Side-chain replacements in a minibinder against a viral histone-like protein

This site on the viral histone-like protein from Anaeromyxobacter poses a problem of mixed chemistry. Its helices and strands present aromatic and aliphatic side chains among lysines, a glutamate and exposed backbone groups, so a binder must cover greasy surface without leaving polar groups buried and unpaired.

Target sequence: MTQAQFFQAVAEGSQVSKVDVRQVFQAIEQIVTKSLKKEGKIPLGGLGAVKLVDRKARMGRNPATGEQIKIPARTAIKITPAKALKDAFNKKAKK

Starting binder, 64 residues with two helices: SPHYELSPEALEMIVERAEDRLTEGFAMVREGGDSDPALERRGFRMMGWALTDRLMDIYEALNQ

This is the structural model for those sequences.
């Protein structure tokens, strides 16, 4: 599905115009980015939470050559999906 | 046979794609900042596309 089709589906399901839906997603983008920059985290309600984590510098291995390489320290984004979302994707779970 | 195949592995793939693209975009936002506003703007756009694309992937998986 395309982004335009997705925004149309959201508009139909929410009784909000497609133009307004697009504006809502633009606002969410800006708020998420601003909160990560200033606070290092943001909850996304029923989807889960997004946060910054720091990865220490470490040594790795180039899988193509076997050579040891330095992997620099970096800031990464981690997403913890909400339980309801994980449950919806867990169709293969058995008891 | 089921019409939909939803699995924890599929969610992990969607989440990892989102994490990787968000990480890249956020690094551009931090590097750009006030000193390189064009790079900062590209970083914001990349983060927005990563979020939208992830939501689209989840929507398709749950509504097939």
């Amino acid at each position: 599905m395309t982004q335009a089709q997705f925004f149309q589906a959201v508009a139909e399901g929410s009784q909000v115009s497609k133009v307004d839906v697009r504006q809502v997603f633009q606002a969410i983008e800006q708020i998420v980015t601003k909160s990560l920059k200033k606070e290092g985290k943001i909850p996304l309600g029923g989807l889960g939470a997004v946060k910054l984590v720091d990865r220490k510098a470490r040594m790795g291995r180039n899988p193509a050559t076997g050579e040891q390489i330095k992997i620099p320290a970096r800031t990464a984004i981690k997403i913890t999906p909400a339980k309801a979302l994980k449950d919806a994707f867990n169709k293969k779970a058995k008891k | 046979s089921p019409h939909y195949e939803l699995s924890p592995e599929a969610l992990e793939m969607i989440v990892e794609r989102a994490e990787d693209r968000l990480t890249e975009g956020f690094a551009m936002v931090r590097e750009g900042g006030d000193s390189d506003p064009a790079l900062e703007r590209r970083g914001f756009r990349m983060m927005g596309w990563a979020l939208t694309d992830r939501l689209m992937d989840i929507y398709e998986a749950l509504n097939q």

All structures and binding effects here are computed rather than measured, and may be mistaken. Each round makes replacements in the incumbent, the best binder so far.

Round 1. L6F+L11A alters two binder leucines: loop residue L6 rests on target F89, and L11 in helix 1 sits among target P81, L85, K86 and F89. The variant is predicted to bind far less tightly than the incumbent. No reliable pose emerges. Alanine may leave a hollow where L11 sat, though the added ring could also contribute.

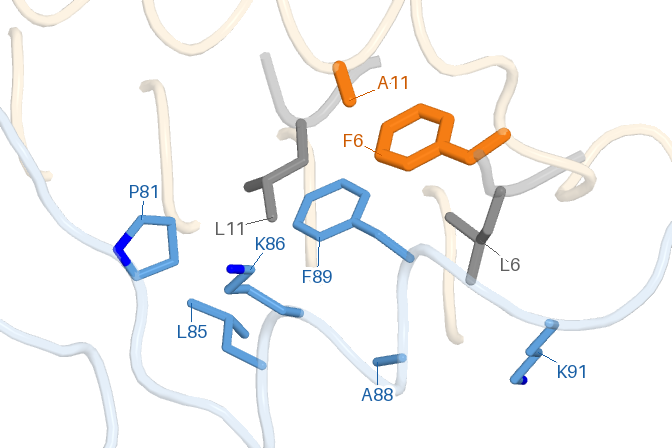
L6F+L11A near target P81, L85, K86 and F89, with old side chains gray, new ones orange and target residues blue. These views use one predicted model apiece and draw its polar contacts as dashes; only those that persist from model to model count as bonds in the text.

Round 2. F26M+G48L replaces a helix 1 ring lying against target L36, K37 and L52, and a helix 2 glycine grazing target E29. The binder bearing both is expected to stick worse than the incumbent. Its placement is uncertain, but lost aromatic packing or crowding by the leucine would be plausible causes.

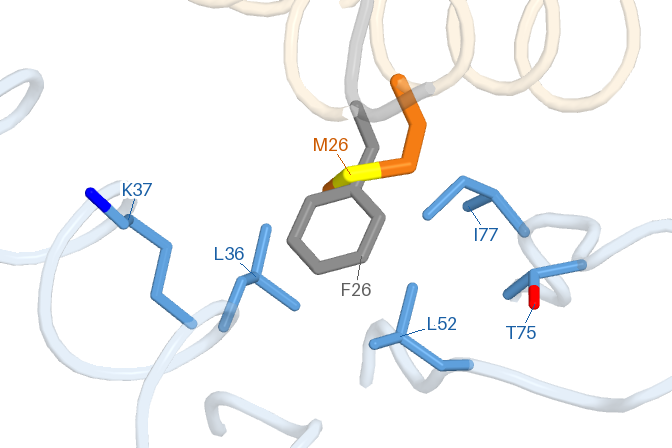
F26M beside target L36, K37, L52 and I77.

Round 3. In P8I+E19D, the proline touches target N90, while the glutamate lies along target I77 to I79, forming a salt bridge with K78 and a hydrogen bond to the I79 backbone. For predicted binding, the pair is strongly detrimental. The new contacts are unresolved. Aspartate, one carbon shorter, may keep the charge without reaching the strand.

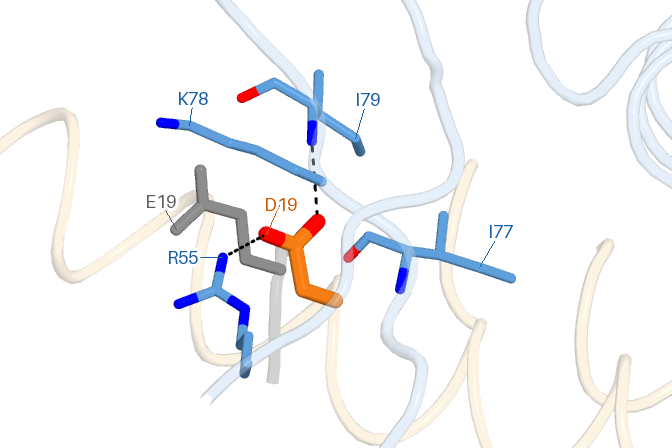
E19D with target I77, K78 and I79.

Round 4. L11V+L22I changes the leucine between target P81 and F89 and another that meets target I77. This is likely a large setback, and no dependable complex results. Both new residues stay hydrophobic but branch next to the backbone, which may suit the helix and its packing less well.

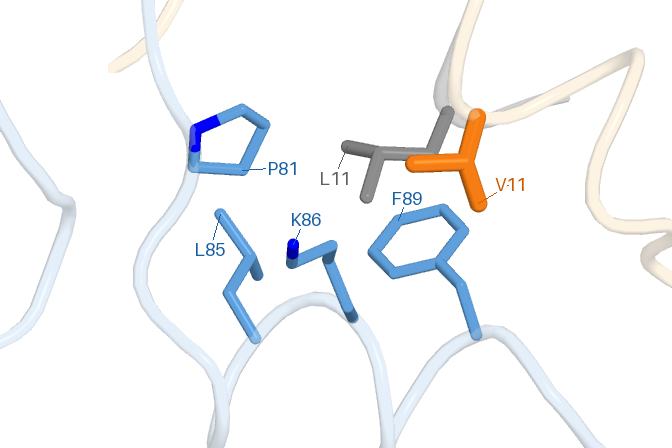
L11V laid onto the earlier pose, with target P81, L85, K86 and F89.

Round 5. F44R exchanges a helix 2 ring that leans on target T33 for arginine. For this binder, it is predicted to help binding, and the variant becomes the incumbent. Arginine still leans on T33, so the contacts alone do not explain the gain. A flexible, charged side chain may better suit this polar patch near target E29.

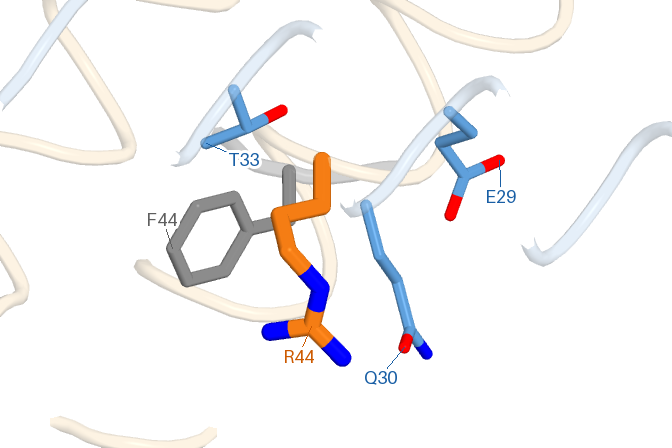
F44R with target E29, Q30 and T33.

Round 6. L11Q+F26W replaces the leucine beside target L85 and F89 and the ring against target L36, K37, L52 and I77. Carrying both, the binder is greatly impaired in modelled binding relative to the incumbent and has no settled pose. Burying a polar amide could be costly, as could fitting the larger indole.

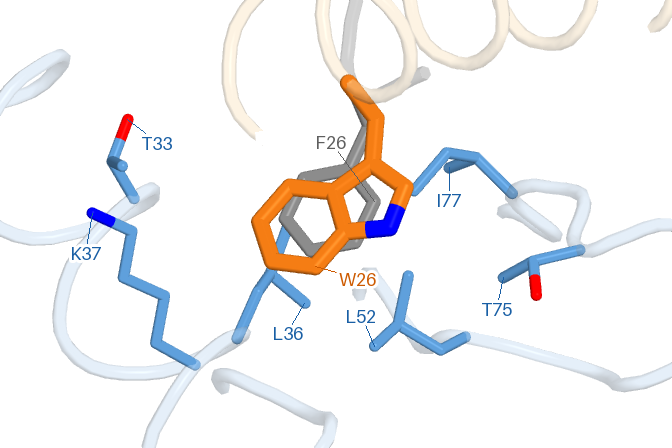
F26W among target L36, K37, L52 and I77.

Round 7. L11R+R44K changes the same leucine, along with the arginine on target T33. The variant is computed to bind far less tightly than the incumbent. Its geometry is unclear, but a charge within the nonpolar patch around target L85 seems a likelier culprit than the conservative lysine replacement.

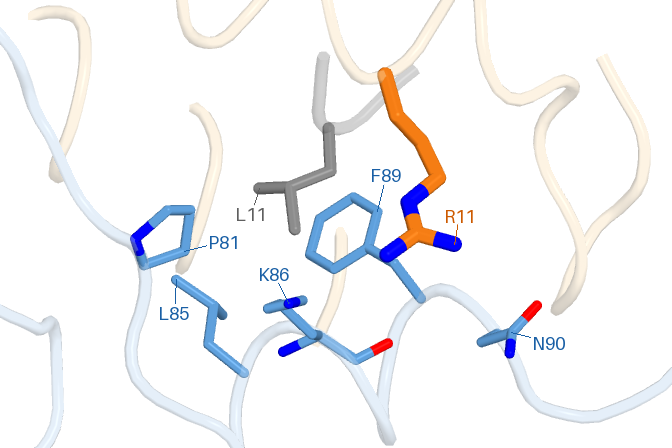
L11R laid onto the earlier pose, near target P81, L85, K86 and F89.

Round 8. L55W enlarges a helix 2 leucine nestled against target F6, F25 and L47. The binder bearing it is predicted to stick worse than the incumbent. Tryptophan keeps those neighbors and also reaches target I28, which suggests that the extra contact comes with a strained fit.

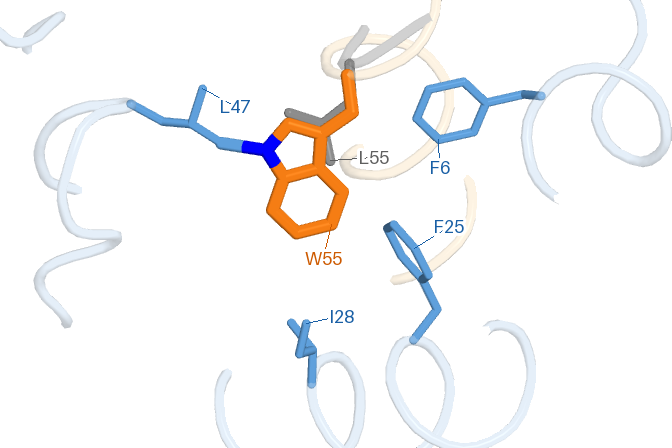
L55W with target F6, F25, I28 and L47.

Round 9. T52W replaces a small helix 2 residue touching target Q3, F6 and F7. For computed binding, it is detrimental. Tryptophan meets target F6, F25 and I28, while binder L55 loses target F6 and binder M56 loses target T2 and Q3. The indole probably disturbs its neighbors' packing.

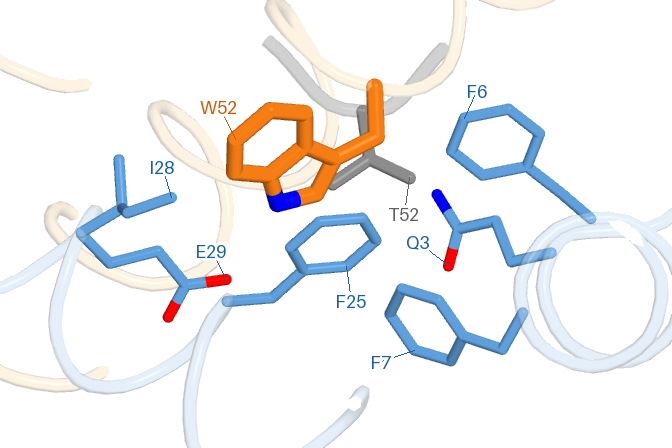
T52W with target Q3, F6, F7, F25 and I28.

Round 10. L6A+W49D trims the loop leucine on target F89 and replaces a helix 2 tryptophan on target Q3. This is likely an improvement, and both are carried forward. Alanine touches target F89 and K92, aspartate only brushes Q3, and binder S7 and A10 lose their F89 contacts. These changes do not readily explain the gain; shedding partly exposed hydrophobic bulk might.

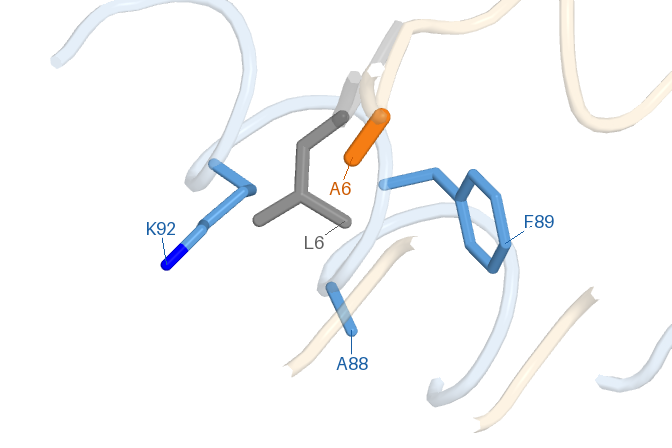
L6A beside target A88, F89 and K92.

Round 11. T52Q+I58Y changes the threonine on target Q3, F6 and F7 and a helix 2 isoleucine on target L85 and F89. The pair is predicted to be about binding-neutral, so the incumbent stays. Glutamine hydrogen-bonds to target Q3 and retains F7, while tyrosine adds target L47. Binder R54 gains target I79 but binder Y59 loses target F6, so gains and losses may cancel.

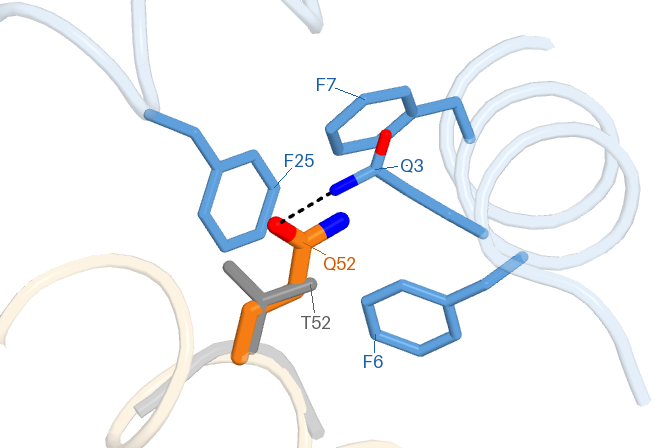
T52Q with target Q3, F6, F7 and F25.

Round 12. L51M replaces the helix 2 leucine seated on target V32. Carrying this alone, the binder is severely impaired in predicted binding and cannot be placed reliably. Methionine is similarly sized and also nonpolar, so leucine's branched, less flexible shape appears to matter.

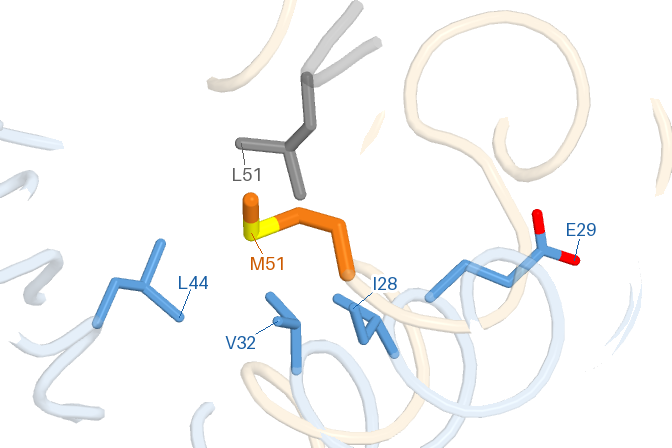
L51M laid onto the earlier pose, near target I28, E29 and V32.

Round 13. V29Y+L62I alters a helix 1 valine against target T33 and K37 and a helix 2 leucine against target A88 and F89. The variant is expected to bind much less tightly than the incumbent. Without a trustworthy pose, crowding by tyrosine and a poor isoleucine fit both remain possible.

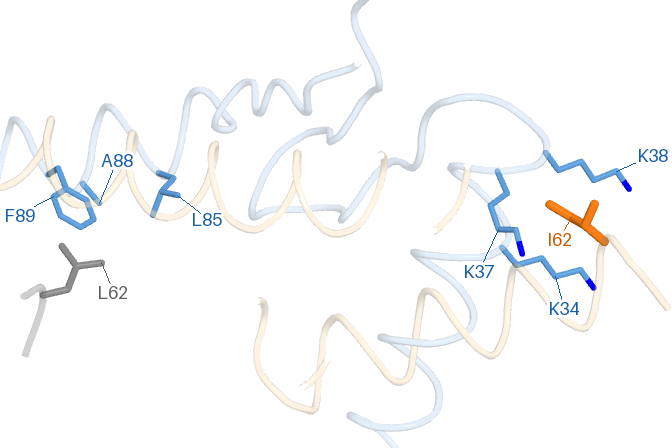
L62I laid onto the earlier pose, with target L85, A88 and F89.

Round 14. L55Y+A61M enlarges the leucine facing target F6, F25 and L47 and the alanine facing target F89. The binder bearing both is modelled to stick far worse than the incumbent, with no clear bound arrangement. Together with round 8, this suggests little room for a ring at binder position 55, although methionine may share the blame.

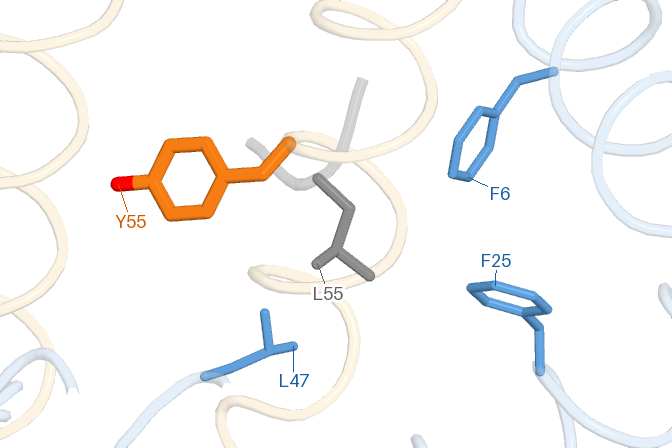
L55Y laid onto the earlier pose, with target F6, F25 and L47.

Round 15. In T23S+Q64D, the helix 1 threonine touches target A76 and hydrogen-bonds to the target I77 backbone, while the terminal glutamine has a backbone hydrogen bond with target K92. For predicted binding, the pair is highly detrimental. No pose is secure. Serine keeps the hydroxyl, so the missing methyl or the added terminal charge may be responsible.

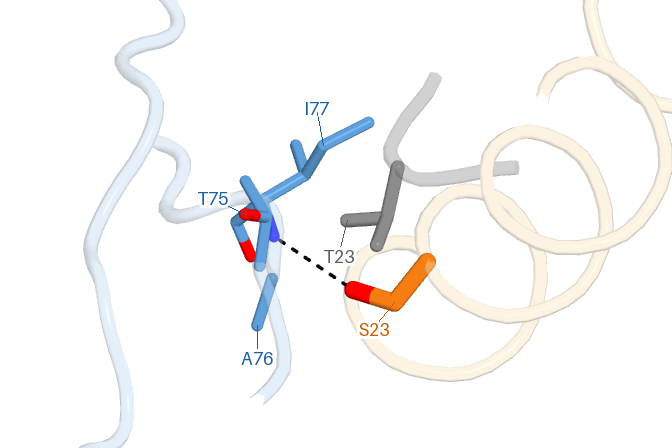
T23S beside target T75, A76 and I77.

Round 16. R17A+F26Y removes a helix 1 arginine with no lasting target contact and adds a hydroxyl to the ring on target L36, K37, L52 and I77. This is likely a major setback, and the contacts cannot be assigned. The hydroxyl may be hard to bury, or the arginine may support the binder's own fold.

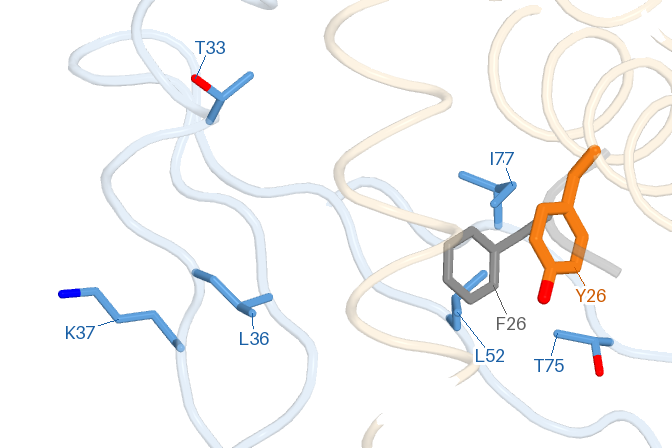
F26Y among target L36, K37, L52 and I77.

Round 17. R45Y+M47R changes two lightly engaged helix 2 residues, the arginine skimming target E29 and the methionine skimming target V32, T33, L36 and I77. The pair is predicted to hinder binding greatly. No convincing complex forms, perhaps because the new arginine brings charge into largely nonpolar surroundings.

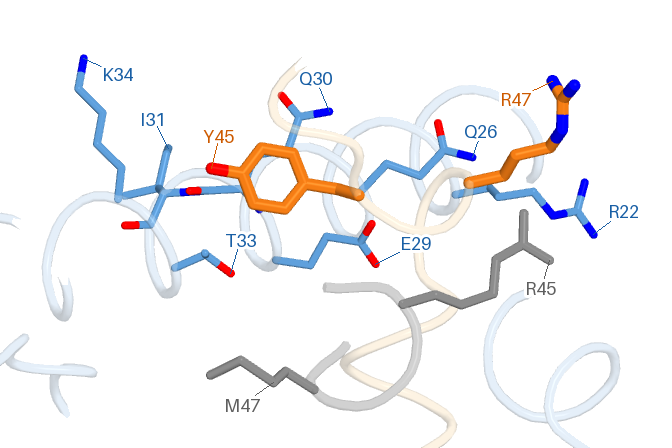
R45Y+M47R laid onto the earlier pose, near target Q26, E29, Q30 and T33.

Round 18. E40N+R54Y replaces a helix 2 glutamate, by now only brushing target T33 and K37, and an arginine with no steady target partner. Carrying both, the binder is improved in computed binding and becomes the incumbent. Asparagine makes no lasting contact, whereas tyrosine rests on target I79 and hydrogen-bonds to the target L47 backbone. Binder D53 gains a hydrogen bond to target Q3, binder V15 shifts from target I79 to P81, and binder R44 leaves target T33. Tyrosine's ring and hydroxyl offer a plausible explanation, though its effect is not isolated.

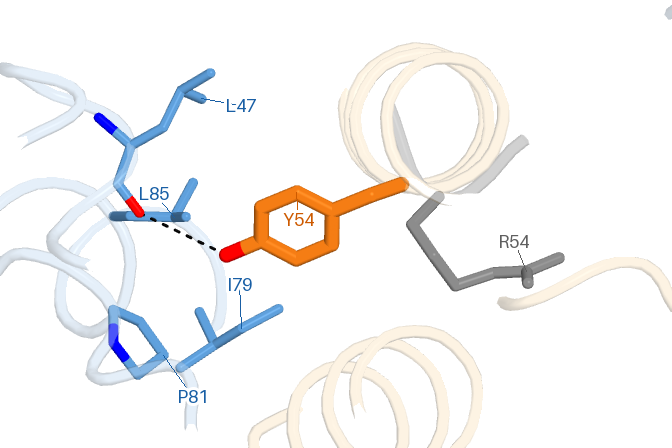
R54Y with target L47, I79, P81 and L85.

Round 19. S7T adds a methyl to a loop serine that grazes target F89 and A93. The variant is predicted to bind about as tightly as the incumbent and is not kept. Threonine rests on target A93, and binder A6 gains a hydrogen bond to it, backbone to backbone. These peripheral contacts apparently add little.

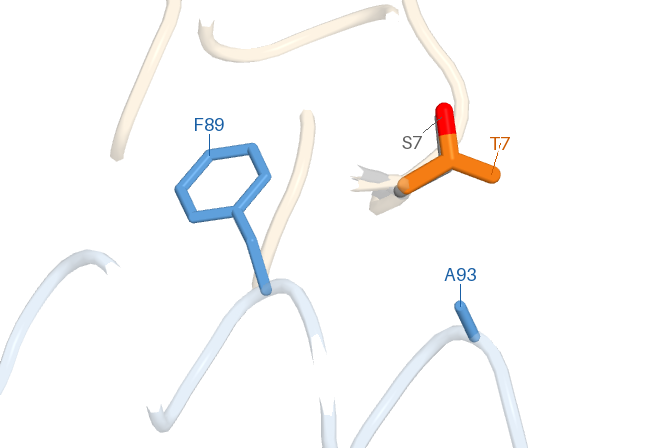
S7T beside target F89 and A93.

The best design of the series carries L6A+E40N+F44R+W49D+R54Y. Its interface is modelled with confidence, and it ranks far above the start in predicted binding.

Final sequence: SPHYEASPEALEMIVERAEDRLTEGFAMVREGGDSDPALNRRGRRMMGDALTDYLMDIYEALNQ

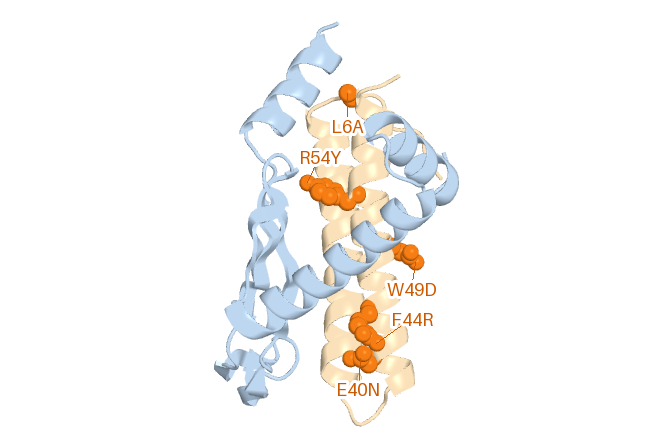
The whole final complex, with the target pale blue, the binder pale orange and the side chains that differ from the start as orange spheres.

The predictions favor a closely fitted hydrophobic interface with polar groups that reach the target's backbone. On binder helix 1, this means L11 by target L85 and F89, F26 by target L36 and L52, and E19 and T23 hydrogen-bonding to the target strand at I79 and I77, although each is varied only alongside another replacement. On binder helix 2, they favor leucine at 51 against target V32, leucine at 55 against target F6, F25 and L47, and a modestly sized residue at 52. Arginine is preferred to phenylalanine at binder position 44, while Y54, D49, N40 and A6 are supported as members of pairs. They disfavor tryptophan at binder positions 52 and 55, methionine at 51, and probably smaller or polar residues at 11 and departures from phenylalanine at 26.